# Designing a minibinder against UPF0311 protein A2W34_03025

The target is UPF0311 protein A2W34_03025, from unclassified Chloroflexota.

Target sequence: MDEPRFEPLFDMKVELEPPQMIGQTPQGNRQIFYVRSGTFEGPRMKGEVLPGGGDWFLLRPDNVGELDVRGTLKTHDDALIYATYRGIFSASQEAWEKIYRGDPVDRDQYYFYTAPMFQTSAPAYLWLNRILAVGIGSPVPGGVSYQVFALA

Starting minibinder: SERRRRYAKLSPEERERQLQFYGAYLANEIQDAVVAAGGDPNDPSVQRVAAEAARKFEEVRREM

The predicted pose of the binder on its target:
Amino acid sequence: MDEPRFEPLFDMKVELEPPQMIGQTPQGNRQIFYVRSGTFEGPRMKGEVLPGGGDWFLLRPDNVGELDVRGTLKTHDDALIYATYRGIFSASQEAWEKIYRGDPVDRDQYYFYTAPMFQTSAPAYLWLNRILAVGIGSPVPGGVSYQVFALA
Amino acid sequence: SERRRRYAKLSPEERERQLQFYGAYLANEIQDAVVAAGGDPNDPSVQRVAAEAARKFEEVRREM
């Protein structure tokens, strides 16, 4: 039986700088979120999210947000991992206001999933170059959190 | 209020940052209203959005 299986990879929490609101462009409402800090932890890896990365977020006229993220993970044993992901974050206009206000939103008020990819030359983590992953995203005050799973 | 209880769990720095997130969101809504009004910031629709944004921001600020 060819049925997809997912194994926990790590949980990640990212603190973001307040958005740089580019605003309404022909492509949509552009918002840029730089990483302030972050941490990740899972069964096989843990560490921090380095500053310097970001999300070049696009909110479409239909209230669907498109994530375009690039960043660096640093493991507790000093390996560097390039992480990049696209994703979909859709919600009603009312739910978006709650998110930016820092109010709690129920999971049924939004759709937030990502497809992370990893690159590294670190010997202990070379297996990351050969997997596909999915992330389950949640807004939190001042940032986002993810549960990340590897397709096994 | 429920919001005051939630904000009490945040540090002063975290509260200020969250307020900056919301301020940016509200400023973007005003800008969107200007665009929808053909670039006229004095259009009555823009004035209504701006007045409501100011009210919303102050309400959240007071609860911080």
């Amino acid at each position: 039986m060819d049925e997809p299986r997912f194994e926990p990879l790590f949980d990640m929490k990212v603190e973001l700088e307040p958005p740089q609101m580019i605003g309404q462009t022909p492509q949509g409402n552009r918002q840029i979120f730089y990483v302030r800090s972050g941490t990740f932890e899972g069964p096989r890896m843990k560490g921090e999210v380095l500053p310097g990365g970001g999300d070049w977020f696009l909110l479409r006229p239909d209230n669907v947000g498109e994530l375009d993220v690039r960043g660096t993970l640093k493991t507790h044993d000093d390996a560097l991992i390039y992480a990049t992901y696209r994703g979909i974050f859709s919600a009603s206009q009312e739910a978006w206001e709650k998110i930016y206000r820092g109010d709690p939103v129920d999971r049924d008020q939004y759709y937030f999933y990502t497809a992370p990819m990893f690159q590294t030359s670190a010997p202990a983590y070379l297996w990351l170059n050969r997997i596909l992953a999915v992330g389950i995203g949640s807004p939190v005050p001042g940032g986002v959190s993810y549960q990340v799973f590897a397709l096994a | 209020s429920e919001r005051r209880r939630r904000y009490a769990k945040l540090s002063p720095e975290e509260r200020e940052r969250q307020l900056q997130f919301y301020g940016a969101y509200l400023a973007n809504e005003i800008q969107d209203a200007v665009v929808a009004a053909g670039g006229d910031p004095n259009d009555p629709s823009v004035q209504r959005v701006a007045a409501e944004a100011a009210r919303k921001f102050e309400e959240v600020r007071r609860e911080m």

Every structure and outcome here is a model's prediction, and none comes from an experiment.

## The central helix and its neighbours

Should we expect Y to I at position 22 and Y to H at position 25 of the binder to boost binding? No, expect a steep decline. Both tyrosines lie against the target's E97 and Y100, and Y22 also touches R101 and hydrogen-bonds to E97. The smaller replacements may cover this surface poorly, but the candidate cannot be placed reliably, so its contacts are unknown. The starting sequence remains our working design.

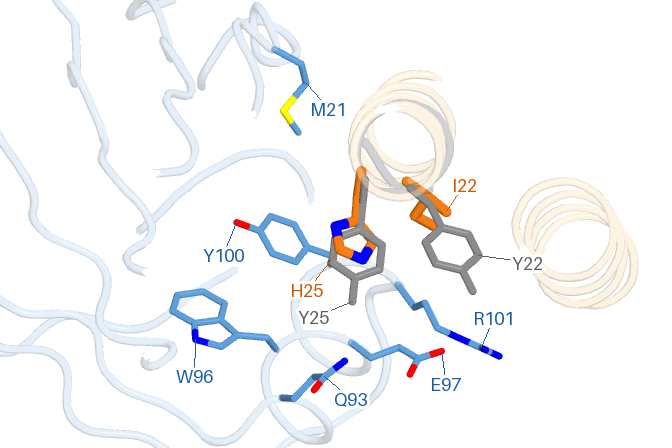
Y to I at position 22 and Y to H at position 25, with old side chains gray, new ones orange, and target residues, including E97, Y100 and R101, blue. These views use one predicted model apiece and draw its polar contacts as dashes; a bond that most other predictions lack is treated as absent in the text.

Do N to D at position 28 and V to F at position 60 help or hurt? They hurt predicted binding. Position 28 still touches the target's M21 and hydrogen-bonds to its N29, while position 60 still meets its R101. Elsewhere, hydrogen bonds appear and binder R17 loses its salt bridge to target E15. These mixed shifts do not clearly explain the decline.

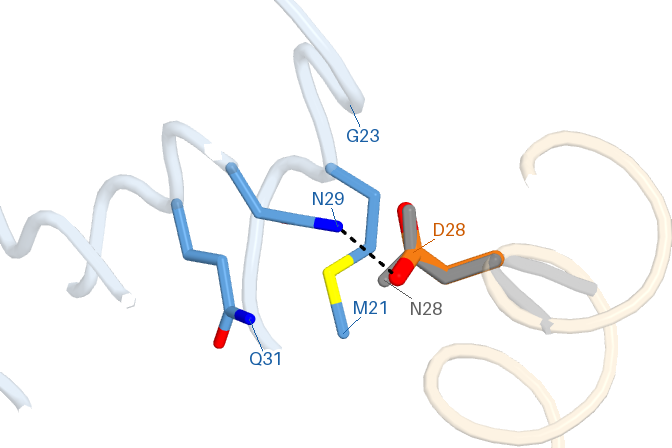
N to D at position 28, beside target M21 and N29.

Can you tell whether R to F at position 6 and F to L at position 21 compromise binding? Yes, predicted binding is severely compromised. Binder R6 forms a salt bridge with target D103, and F21 nestles among the target's L16, E17, P18, P19, F33 and G142. Losing either the charge or the ring could be costly, but there is no dependable model of the new complex to inspect.

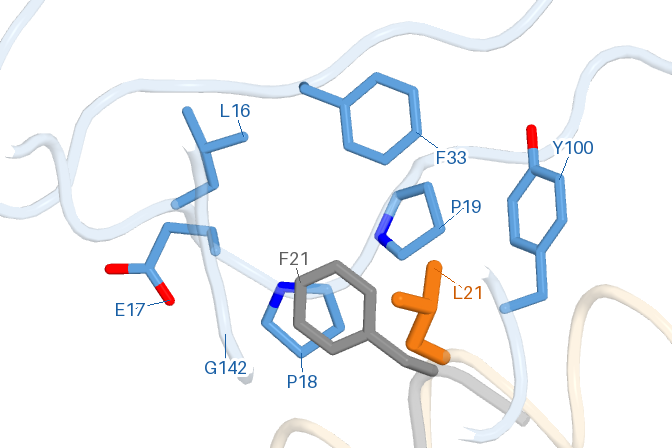
F to L at position 21, among target L16, P18, P19 and F33.

Do Y to F at position 25 and D to Q at position 32 improve recognition of the target? Yes, predicted recognition improves, and both enter the working design. F25 keeps the contacts with target E97 and Y100 and adds W96, while Q32 gives up a hydrogen bond to target N29 and only grazes it and Q24. A ring without a hydroxyl may suit those aromatic neighbours better, although the pairing prevents us from crediting either change.

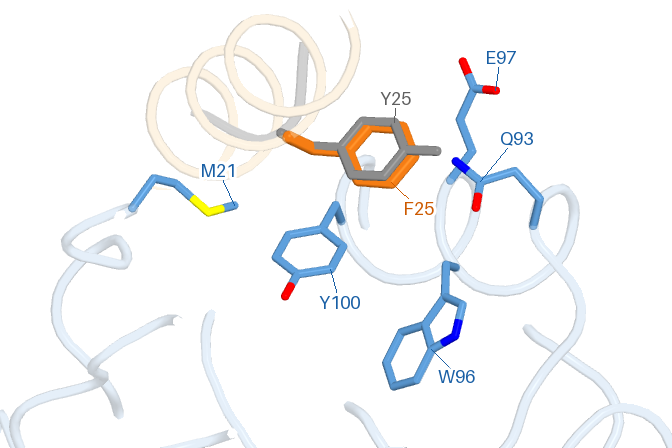
Y to F at position 25, beside target W96, E97 and Y100.

Should we expect a boost from R to Y at position 17 and F to A at position 25? No, expect a large drop. Y17 still rests on the target's P18 and R36 and avoids arginine's like charge near R36, but forfeits the salt bridge to E15. A25 reaches only target Y100, leaving W96 and E97. Both the lost charge pair and the missing ring plausibly contribute.

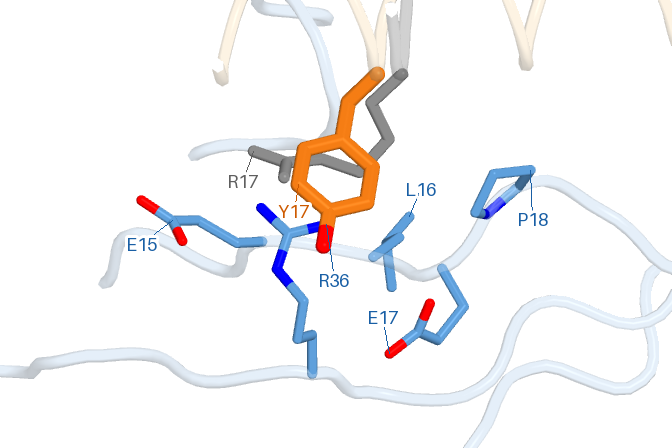
R to Y at position 17, near target E15, P18 and R36.

## The polar rim

Do R to M at position 6 and K to R at position 56 help or hurt? Neither, by prediction, so the working design stands. M6 loses the salt bridge to target D103 but touches P141 as well as P104, which may compensate. R56 preserves lysine's positive charge and its salt bridge to target E97.

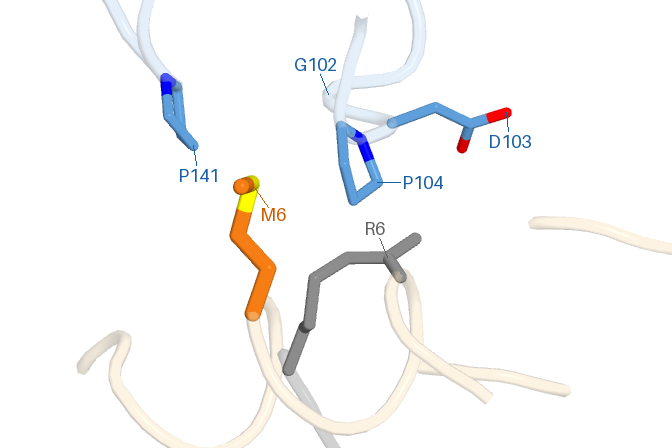
R to M at position 6, near target D103, P104 and P141.

Would you say that K to N at position 56 compromises binding? Yes, modelled binding weakens. The short, neutral asparagine scarcely reaches target E97 and cannot form lysine's salt bridge. Binder R6 also loses its bridge to target D103. Since arginine was tolerated at position 56, a long, positive side chain seems to be what matters.

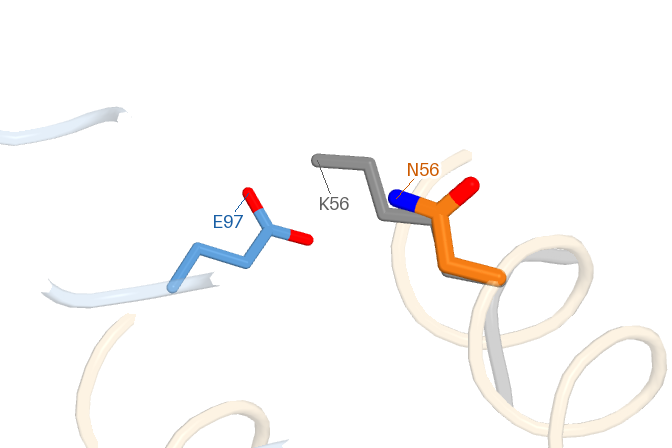
K to N at position 56, opposite target E97.

Does Q to F at position 32 confer better recognition? No, predicted recognition is about the same, and glutamine stays. The ring settles against the target's Q24 and N29, which glutamine only brushes. These polar partners may offer a hydrophobic ring little reward for the added contact.

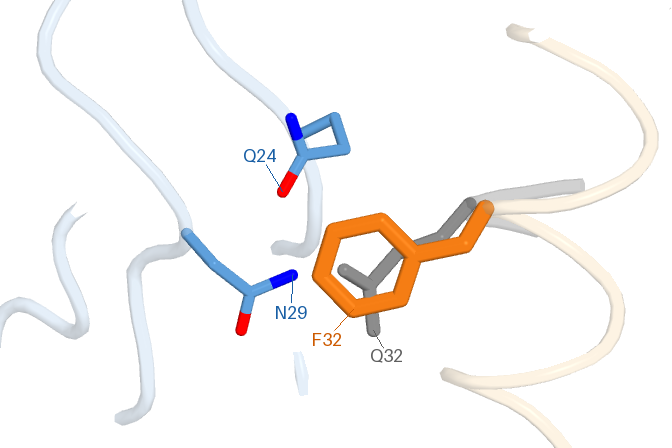
Q to F at position 32, beside target Q24 and N29.

## The pocket and the surface around target Y100

Should we expect F to W at position 21 to boost binding? Yes, a boost is predicted, and W21 joins the working design. Tryptophan keeps the contacts with target L16, E17, P18, P19, F33 and G142, and extends to Y100. Its larger ring system probably fills this mostly nonpolar pocket more completely. The gain comes even though binder R17 loses its salt bridge to target E15.

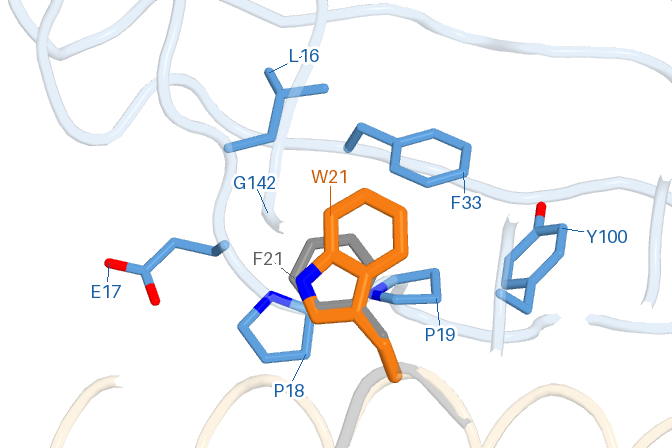
F to W at position 21, among target L16, P19, F33 and Y100.

Do Q to T at position 18 and F to L at position 25 help or hurt? They hurt predicted binding badly. T18 lacks glutamine's hydrogen bond to the backbone of target Y100, and L25 no longer meets target W96. Binder Y22 also loses its hold on target E97. Both replacements may simply have too little reach.

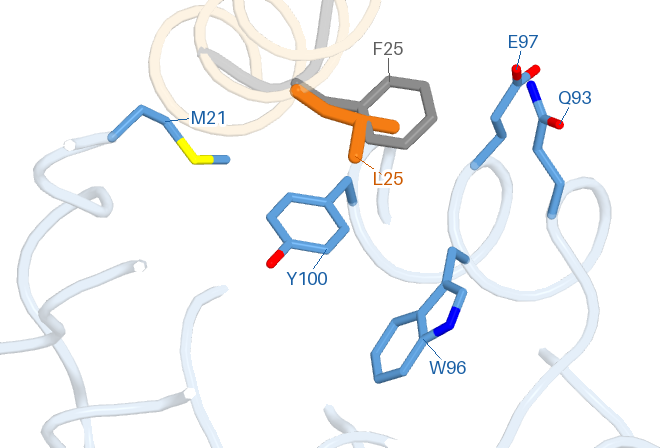
F to L at position 25, near target W96, E97 and Y100.

## Along the target helix from Q93 to R101

Can you tell whether V to F at position 60, now alone, compromises binding? No, predicted binding is intact, though no better, so valine stays. Either side chain lies against target R101. Binder E63 gains a salt bridge to that arginine, while binder A24 loses touch with target P19. This neutral result casts suspicion on the aspartate at position 28 in the earlier pairing, although the working design has since changed.

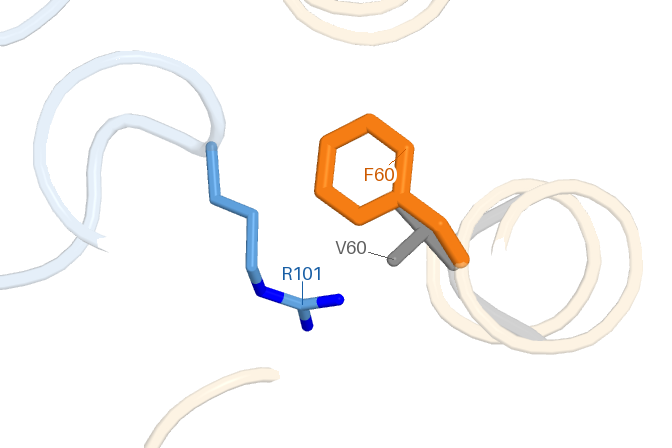
V to F at position 60, against target R101.

Does E to R at position 29, together with V to F at position 60, improve recognition? Yes, computed recognition improves, and both are carried forward. R29 keeps the hydrogen bond to target Q93 while removing a negative charge close to target E97, and F60 again rests on R101. Because the phenylalanine alone made little difference, the arginine appears decisive, probably by relieving repulsion.

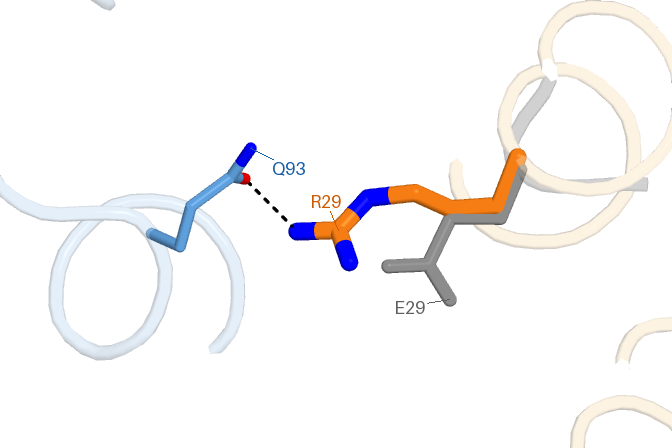
E to R at position 29, beside target Q93.

Should we expect F to Y at position 25 and N to D at position 28 to boost binding? No, expect a decline. Restoring the hydroxyl costs the contact with target W96, while D28 keeps asparagine's contacts with target M21 and N29. Both candidates carrying D28 have fared worse, but neither isolates it, and here the tyrosine could account for the loss.

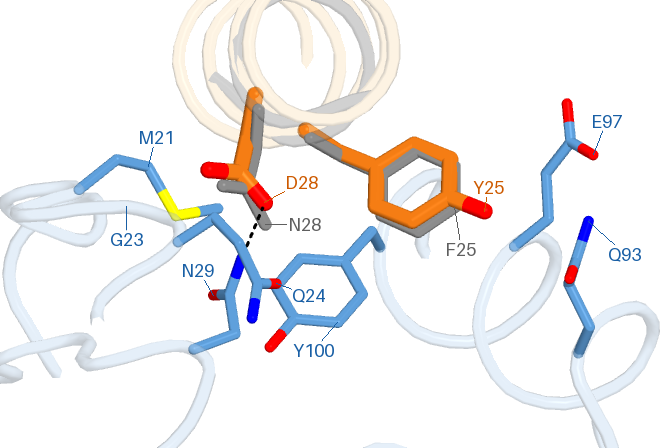
F to Y at position 25 and N to D at position 28, near target M21, N29, E97 and Y100.

Do K to E at position 56 and F to L at position 60 help or hurt? They are predicted to hurt a great deal. E56 replaces the salt bridge to target E97 with a like charge, whereas L60 still touches R101. Nearby, binder Y22 packs less closely on E97, and F25 loses target W96. Charge reversal is the likelier cause, given the decline with asparagine at position 56.

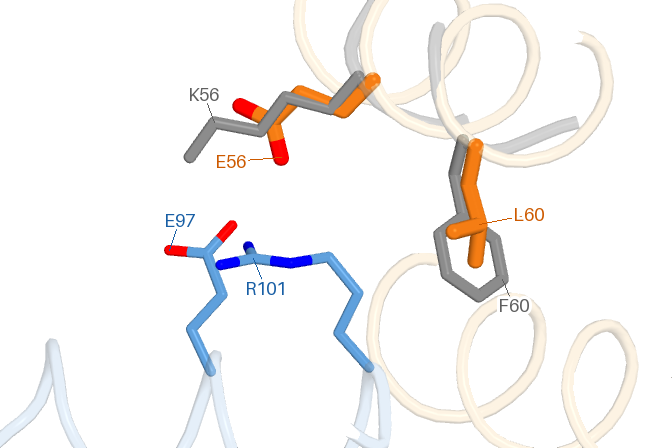
K to E at position 56 and F to L at position 60, with target E97 and R101.

Would you say that Y to F at position 22 compromises binding? No, modelled binding holds about level, and the working design keeps tyrosine. The hydrogen bond to target E97 disappears, but the ring still lies against E97, Y100 and R101. We can infer that the hydroxyl is dispensable as long as this packing remains.

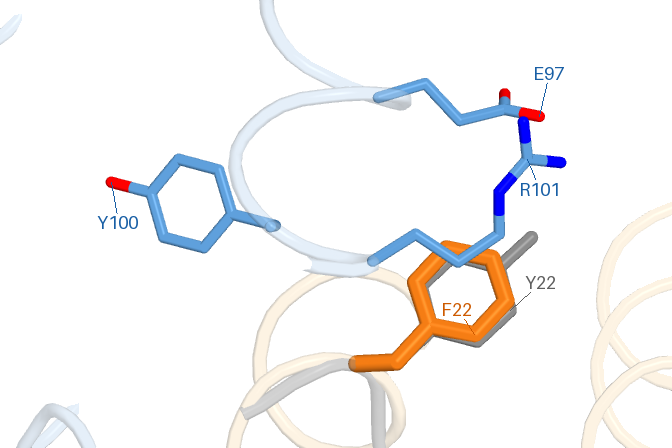
Y to F at position 22, against target E97, Y100 and R101.

## The target loops around P18 and G142

Does Q to E at position 20 confer better recognition? No, predicted recognition is essentially unaffected, so the change is not kept. The two side chains have similar shapes and both rest on target P18, a contact that seems indifferent to the added charge.

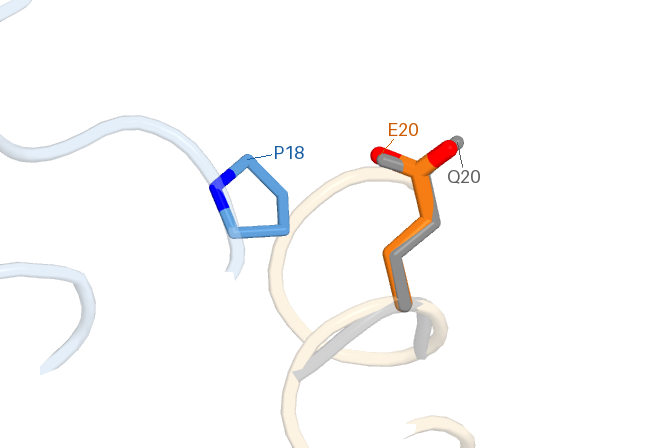
Q to E at position 20, beside target P18.

Should we expect a boost from Q to L at position 18 and F to M at position 25? No, expect weaker binding. L18 touches target P141, but its side chain cannot make glutamine's hydrogen bonds to the backbone of Y100 and R101. M25 keeps target E97 and Y100 and misses W96. Either loss could explain the decline.

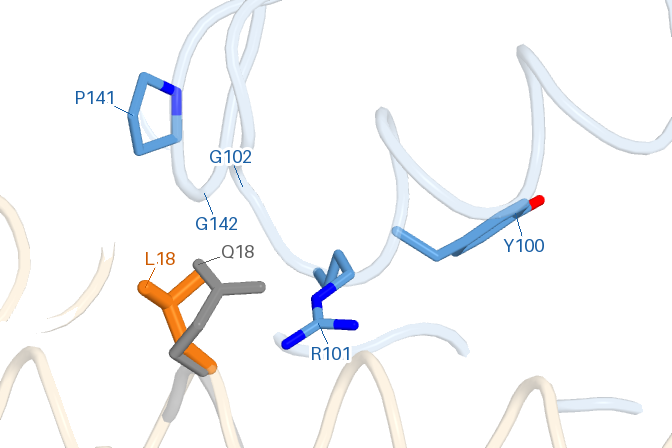
Q to L at position 18, near target Y100, R101 and P141.

Does W to M at position 21 help or hurt? It hurts predicted binding sharply. Methionine retains the target's P19, F33 and Y100 but loses L16, E17, P18 and G142. With only one change, the attribution is clear, and it suggests that a slender hydrophobic chain cannot fill a pocket suited to a broad ring.

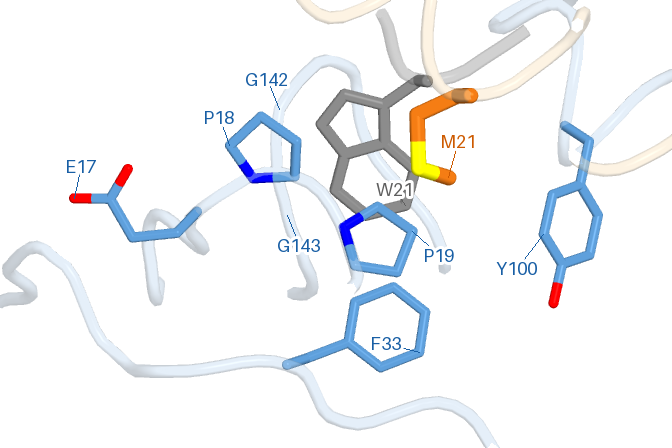
W to M at position 21, among target P18, P19, F33 and Y100.

## The whole interface

The best design is the candidate that introduced R29 and F60, and it also carries W21, F25 and Q32. It is predicted to bind far better than the starting design, with a confidently modelled interface.

Final sequence: SERRRRYAKLSPEERERQLQWYGAFLANRIQQAVVAAGGDPNDPSVQRVAAEAARKFEEFRREM

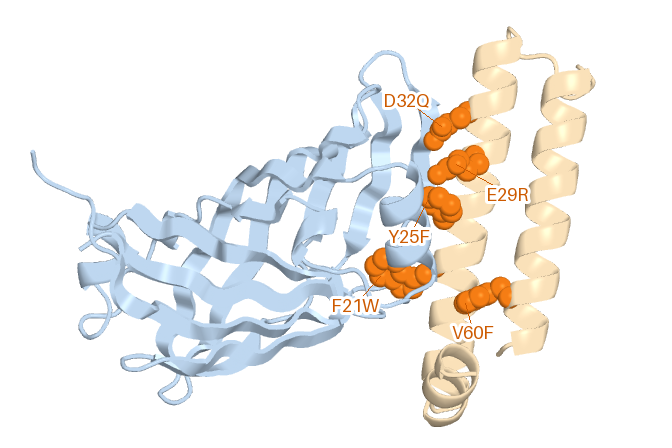
The final complex, with the target pale blue, the binder pale orange, and side chains that differ from the start as orange spheres.

What, then, does this target want from a binder? The predictions favor an aromatic face on the central helix: tryptophan at position 21 for the pocket around target P19 and F33, phenylalanine at position 25 to reach target W96, and either tyrosine or phenylalanine at position 22. They also favor glutamine at position 18, which hydrogen-bonds to the target's backbone, though the evidence for positions 18 and 25 comes only from paired changes.

Around target E97, the predictions favor lysine or arginine at binder position 56 and arginine over glutamate at position 29. Positions 20, 32 and 60 appear more forgiving. The changes to avoid, by these predictions, are shrinking the central aromatic side chains, placing negative charge beside target E97 and, less certainly, putting aspartate at position 28.